Interviewer: The target is holo-[acyl-carrier-protein] synthase, with this sequence: MIQGIGVDIIKIERIKKAIERSGKGFIDRVFTIGEQNYCLSMKNKFQHFAVRFAAKEAVLKTFGLGWNSISWKSIEVVNDENGSPMVILHGKIKTVSPGKMFISLSHFEEYAIAFVILEKS

The starting binder is a nanobody, numbered sequentially along its chain: QVQLVETGGGLVQPGGSLRLSCTASGFISDDDAMTWYRQAPGKQRELVAVIHAKLKIINYTDSVRGRFTISRDNTKNMVYLQMNSLKPEDTAVYYCNVNMQKSWGQGTQVTVSS

Predicted complex (target, then binder):
Amino acid sequence: MIQGIGVDIIKIERIKKAIERSGKGFIDRVFTIGEQNYCLSMKNKFQHFAVRFAAKEAVLKTFGLGWNSISWKSIEVVNDENGSPMVILHGKIKTVSPGKMFISLSHFEEYAIAFVILEKS
Amino acid sequence: QVQLVETGGGLVQPGGSLRLSCTASGFISDDDAMTWYRQAPGKQRELVAVIHAKLKIINYTDSVRGRFTISRDNTKNMVYLQMNSLKPEDTAVYYCNVNMQKSWGQGTQVTVSS
């Protein structure tokens, strides 16, 4: 049964500017080392960062939680061997999410979007 | 896509050092990410280090942090991996890449054994 849905859209330029201004400071605060390494290795690195930022926001919307109680890094986007995105939860948010999450990521021109479904058996 | 040639591998004792080199044919800008990967027998290729000169970002996988140093020479289209305090777990074929292009070099074998 679907327990929650989250969607978030963001301008890629917003993330690009944050990275260009703060560098390691911003990316270390928001992204896991695995996420950073994946995105930095790609030609369209800012697009990959932006869609992961949107994904973290979308995940929180499925729970109705805000960032005051949750670390950005406790929500990790990974890609399987086929390139399909998946969400891994860490820390306290893992204990409040007993269900399975499904994620879809997309981009168009200057925007990145993430869509998340939380399903509980 | 650019051609990539990895060199500098070899057989070394635990605790030893090696310096790997990657030569790229073609234009590589400061905005291009250059990476080192490694693949041990029966395992998936894994990222070891990445350098992005324009953003001034250098990252490593946790198992090599503090032991390996990635660096780049833009004047020669070269990227290096200085590997210190080598462990048997570092035994692998090492590859470089640019912006995760589809084409790979032959790699260079690093073997760490007593």

Designer: Every structure and every effect on binding here is a computational prediction, not a measurement.

Interviewer: Might D31F, in the binder's CDR1, weaken predicted binding?

Designer: Yes, it is predicted to bind far more weakly. D31 hydrogen-bonds through its backbone to the target's K45, while the variant has no reliable placement. Phenylalanine keeps that backbone, so the trouble may be added bulk or the loss of a negative charge near the lysine.

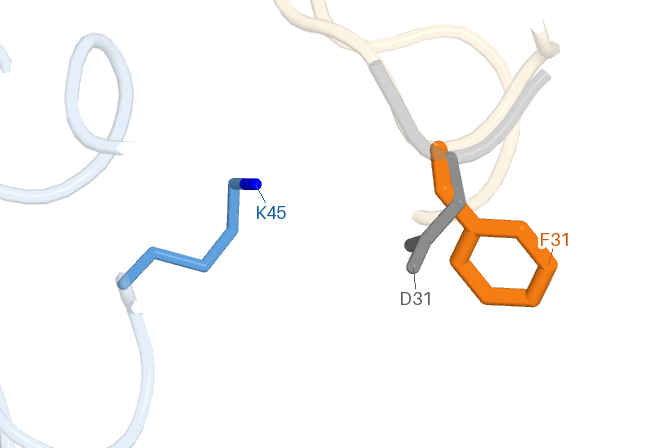
D31F beside target K45, with the old side chain in gray, the new one in orange and the target in blue. These views use one predicted model apiece and draw its polar contacts as dashes; some don't hold up in repeat predictions, and the text doesn't count them.

Interviewer: Is L55F, in CDR2, tolerated without loss of predicted affinity?

Designer: No, predicted affinity falls sharply. L55 rests against the target's I19 and F46, and with phenylalanine the complex becomes uncertain. Both side chains are hydrophobic, so leucine's shape may be what matters.

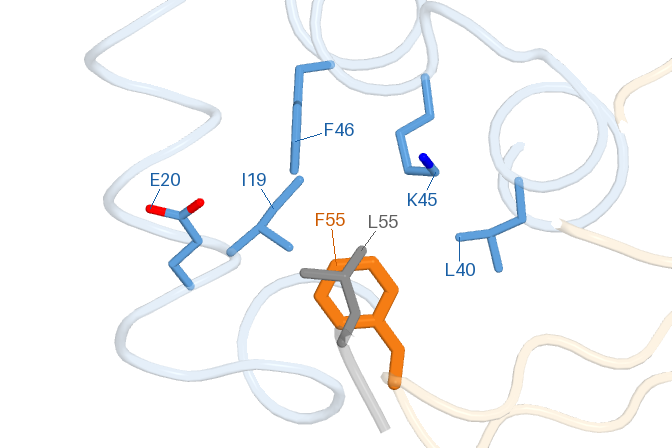
L55F with target I19, E20, L40, K45 and F46.

Interviewer: Does I57Y, also in CDR2, give better predicted affinity than the running best?

Designer: Yes, predicted affinity improves, and this becomes the running best. Isoleucine lies against the target's K24, I27 and L40. Tyrosine keeps those contacts, reaches Q36, and hydrogen-bonds to D28 and Q36. A ring with a polar tip seems well suited to this partly greasy, partly polar patch.

The binder also settles differently. Its A33 meets target L40, and its T35 and Y37 hydrogen-bond to target N37. It gives up contacts from T35 to target S41 and from V50 to target L40, along with Q44's hydrogen bond to target E81.

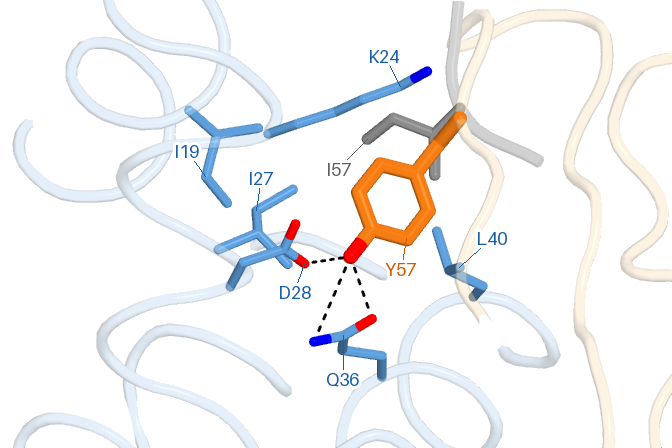
I57Y with target I19, K24, I27, D28, Q36 and L40.

Interviewer: Imagine the running best with only N99Q, in CDR3. How would its predicted affinity compare?

Designer: It would be much lower. N99 now sits against the target's S41, and the variant finds no dependable binding position. Glutamine offers the same amide on a longer arm, which suggests that room is limited.

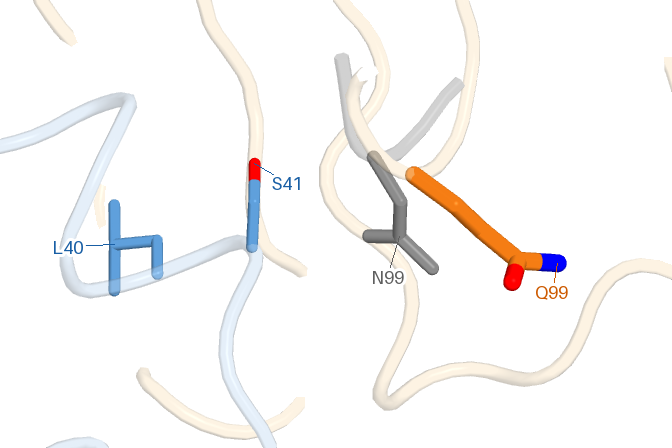
N99Q laid onto the earlier design's pose, with target L40 and S41.

Interviewer: True or false: with L55S, the binder is expected to bind less well than the running best.

Designer: True, and by a wide margin. L55 now only grazes the target's L40 and K45, yet serine leaves the placement in doubt. Such light contacts don't explain the loss. Since both a larger and a smaller residue fare badly, leucine may help shape CDR2.

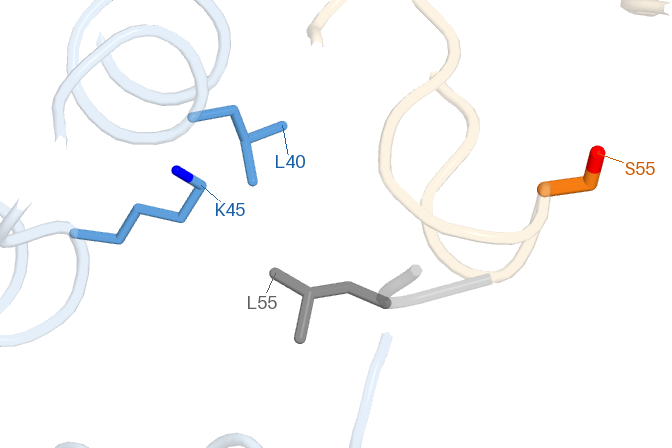
L55S laid onto the earlier design's pose, with target L40 and K45.

Interviewer: Does M100F, in CDR3, improve predicted recognition of the target?

Designer: No, predicted recognition is much worse. M100 nestles against the target's N37, Y38 and S41, whereas no convincing complex emerges with phenylalanine. A flexible methionine can probably follow this helix surface in a way a rigid ring cannot.

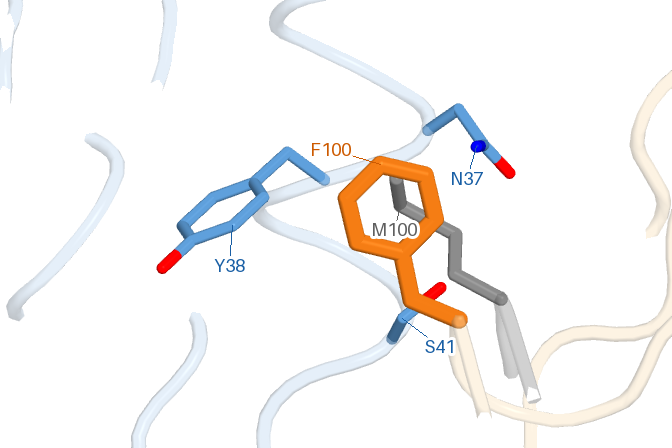
M100F with target N37, Y38 and S41.

Interviewer: I wonder whether N99K makes for a weaker binder in the predictions.

Designer: Yes, a far weaker one is predicted. Asparagine's contact with target S41 gives way to an uncertain arrangement. Lysine adds charge, but neutral glutamine also does poorly, so length is the likelier shared problem.

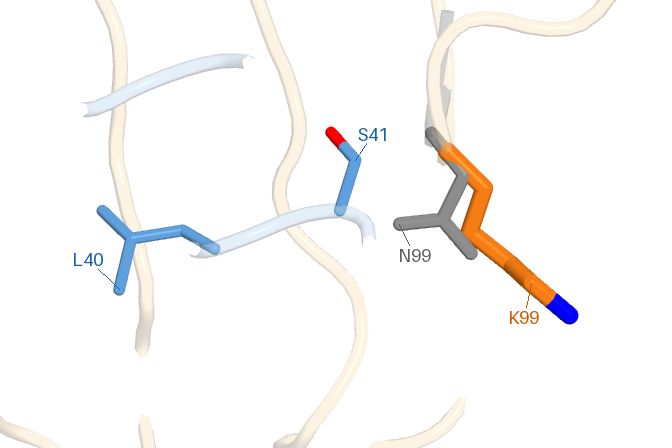
N99K with target L40 and S41.

Interviewer: Is Y57Q tolerated, as far as predicted affinity goes?

Designer: No, the predicted loss is large. Y57 touches the target's K24, I27, Q36 and L40 and hydrogen-bonds to D28 and Q36, while the glutamine variant cannot be placed reliably. Glutamine can form hydrogen bonds too, but it lacks the nonpolar surface that isoleucine and tyrosine share, and that may be the basic requirement.

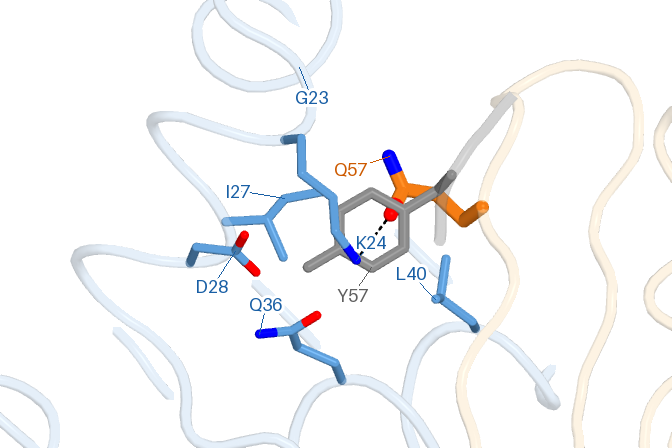
Y57Q with target G23, K24, I27, D28, Q36 and L40.

Interviewer: Does H52E, in CDR2, raise predicted affinity above the running best?

Designer: No, predicted affinity is far poorer. Histidine lies against the target's L40 and K45. Glutamate stays against K45 and forms a salt bridge with it, but leaves L40, and the binder moves. Binder D32 gains a salt bridge to target K43, and binder A33 and T35 meet target S41.

Meanwhile, binder D31 loses the salt bridge it has with K45 in the running best, A33 leaves L40, and T35 loses its hydrogen bond to target N37. The new charge pairs apparently don't repay what they displace.

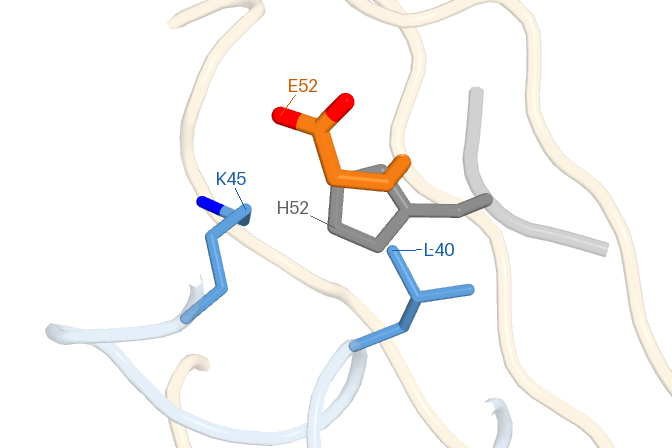
H52E with target L40 and K45.

Interviewer: Suppose the only mutation to the running best is D31S. How does modelled affinity compare?

Designer: It is much lower. D31 holds target K45 through both a backbone hydrogen bond and a salt bridge, and with serine the docking is unresolved. Small serine and bulky phenylalanine both do badly, which points to the missing negative charge more than to size.

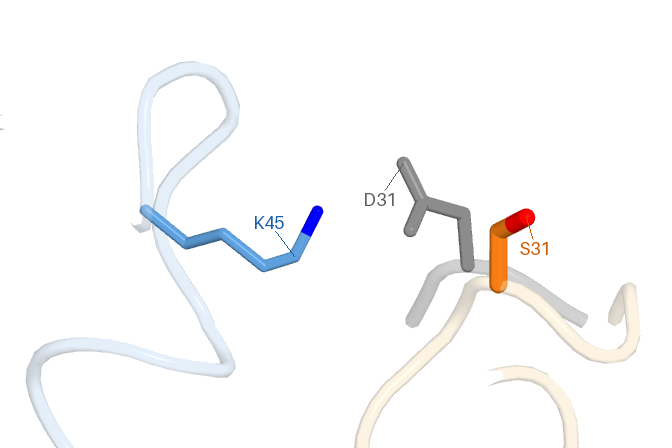
D31S with target K45.

Interviewer: True or false: N99Y is predicted to bind less well than the running best.

Designer: True, it is predicted to bind far less well. Asparagine fits against target S41, but tyrosine yields no trustworthy placement. Glutamine, lysine and tyrosine differ chemically yet are all larger than asparagine, consistent with a tight space.

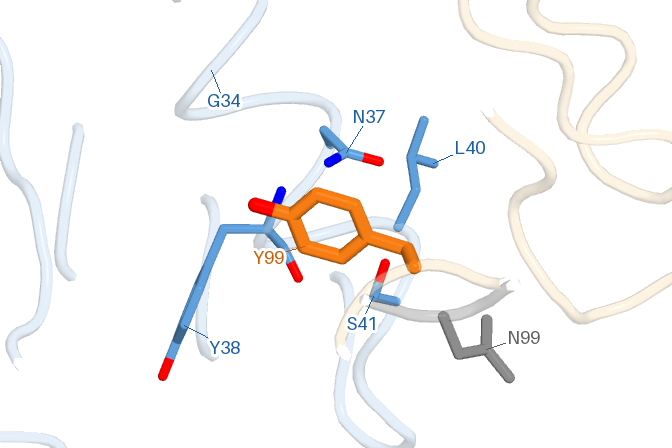
N99Y laid onto the earlier design's pose, with target G34, N37, Y38, L40 and S41.

Interviewer: Does V50F, in CDR2, bring better computed recognition?

Designer: Yes, computed recognition improves, making this the running best, with Y57 retained. Valine reaches only the target's I33. Phenylalanine spreads across I33, Q36, N37 and L40, probably filling space along the helix that valine leaves empty.

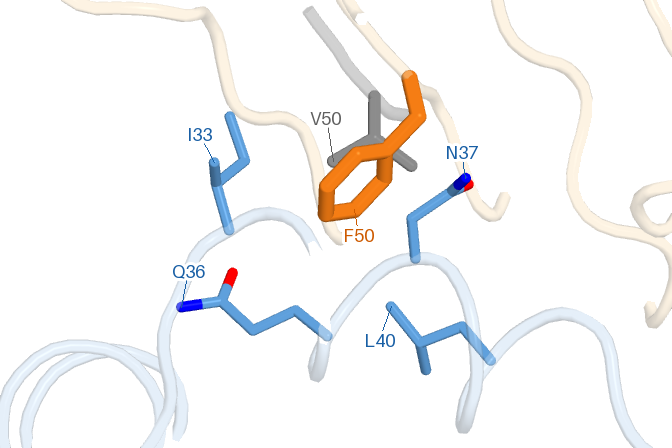
V50F with target I33, Q36, N37 and L40.

Interviewer: Could you tell me whether K102N, in CDR3, weakens predicted binding?

Designer: Yes, predicted binding is weaker. Neither lysine nor asparagine keeps a lasting contact with the target, so the contacts offer no explanation.

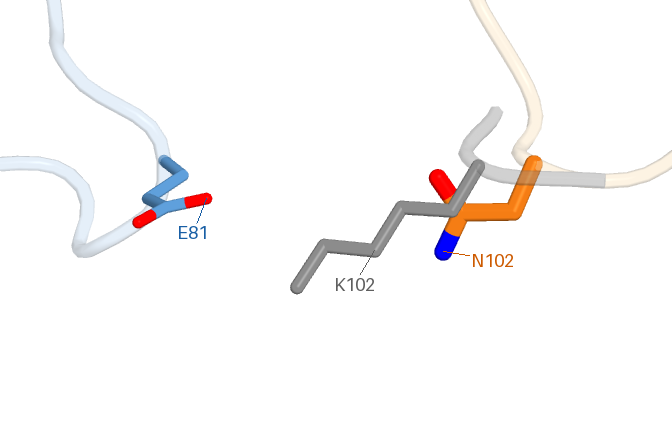
K102N with target E81.

Interviewer: Is I58V, in CDR2, tolerated without a predicted cost?

Designer: Yes, predicted affinity is about unchanged, and the running best keeps I58. Both residues hydrogen-bond to target K24 through the backbone, which a shorter side chain leaves intact.

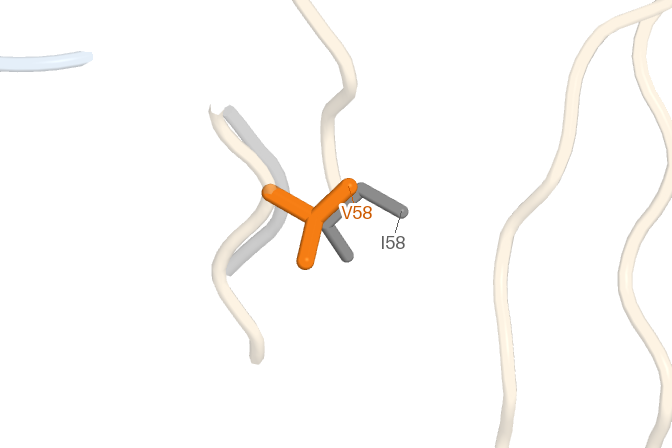
I58V, with no target residue close enough to be drawn.

Interviewer: Does I58F give better predicted affinity than the running best?

Designer: No, predicted affinity is about equal, so isoleucine stays. The backbone bond to target K24 persists and the ring adds no contact. Side-chain size seems to matter little here.

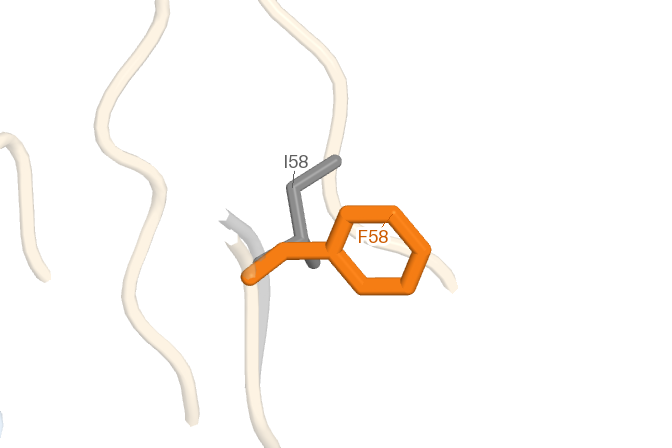
I58F, with no target residue near enough to show.

Interviewer: Picture the running best with just A33N, in CDR1. Where does its expected affinity stand?

Designer: Expected affinity is higher, and this becomes the running best. Alanine touches the target's L40 and S41. Asparagine keeps both contacts and adds hydrogen bonds to target S41 and N37, including N37's backbone. Binder M100 loses touch with N37, but giving these polar groups a partner appears to outweigh that.

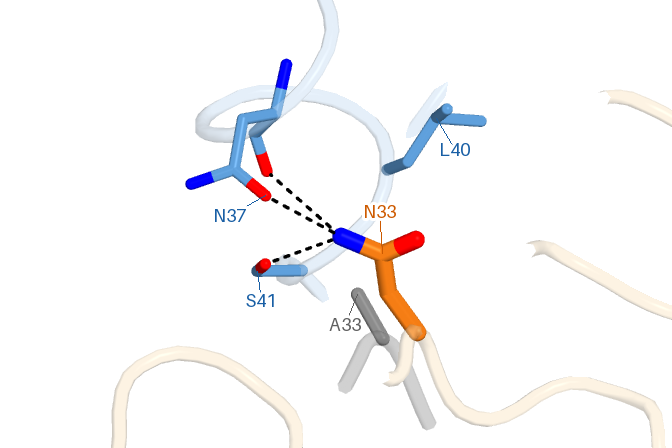
A33N with target N37, L40 and S41.

Interviewer: True or false: with F50W, the binder is modelled as binding less well than the running best.

Designer: True, modelled binding is much weaker. Tryptophan keeps phenylalanine's contacts with target I33, Q36 and L40 but loses N37, and binder N59 comes away from target I33. With valine apparently too small and tryptophan too bulky, phenylalanine looks like the closest fit.

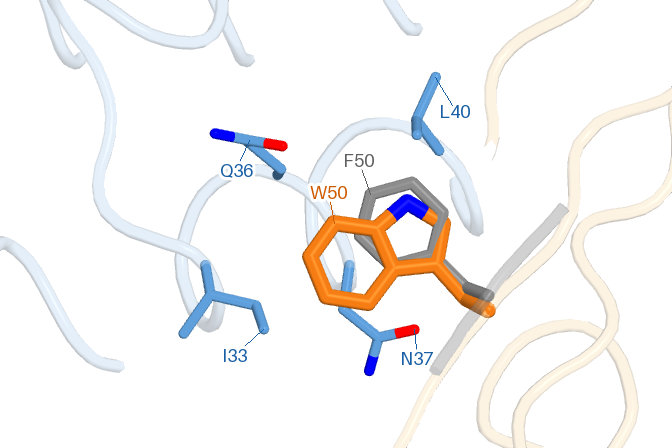
F50W with target I33, Q36, N37 and L40.

Interviewer: Which design is best overall?

Designer: The one carrying I57Y, V50F and A33N. It is predicted to bind far better than the start, and its interface is modelled with confidence. Its sequence is: QVQLVETGGGLVQPGGSLRLSCTASGFISDDDNMTWYRQAPGKQRELVAFIHAKLKYINYTDSVRGRFTISRDNTKNMVYLQMNSLKPEDTAVYYCNVNMQKSWGQGTQVTVSS

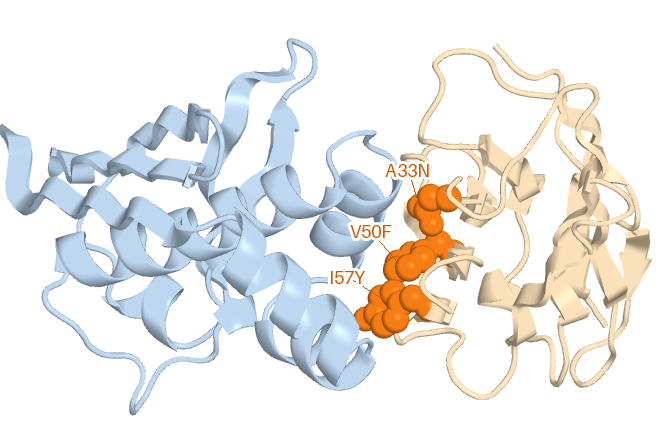
The whole final complex, with the target in pale blue, the binder in pale orange and the side chains that differ from the start as orange spheres.

Interviewer: What does this target want from a binder?

Designer: The predictions favor covering its helical surface from K24 to K45 with closely sized side chains. At binder position 57 they favor tyrosine, which combines nonpolar contact at target I27 and L40 with hydrogen bonds to D28 and Q36. Position 50 suits phenylalanine, spanning target I33 to L40, and position 33 suits asparagine, bonding to target N37 and S41.

Around these, binder T35, Y37 and L47 meet target N37, and binder N59 bonds to target D28 and Q36, though none of these is varied. The predictions also favor acidic D31 facing target K45, H52 against target L40 and K45, and compact N99 and flexible M100 by target S41. Position 58 works through its backbone and accepts the other hydrophobic residues tried.

They disfavor larger residues at 99, tryptophan at 50, phenylalanine at 100, glutamine at 57, removing the charge at 31, and an acid at 52, even one that forms a salt bridge. L55 and K102 also look worth keeping, despite making little or no contact.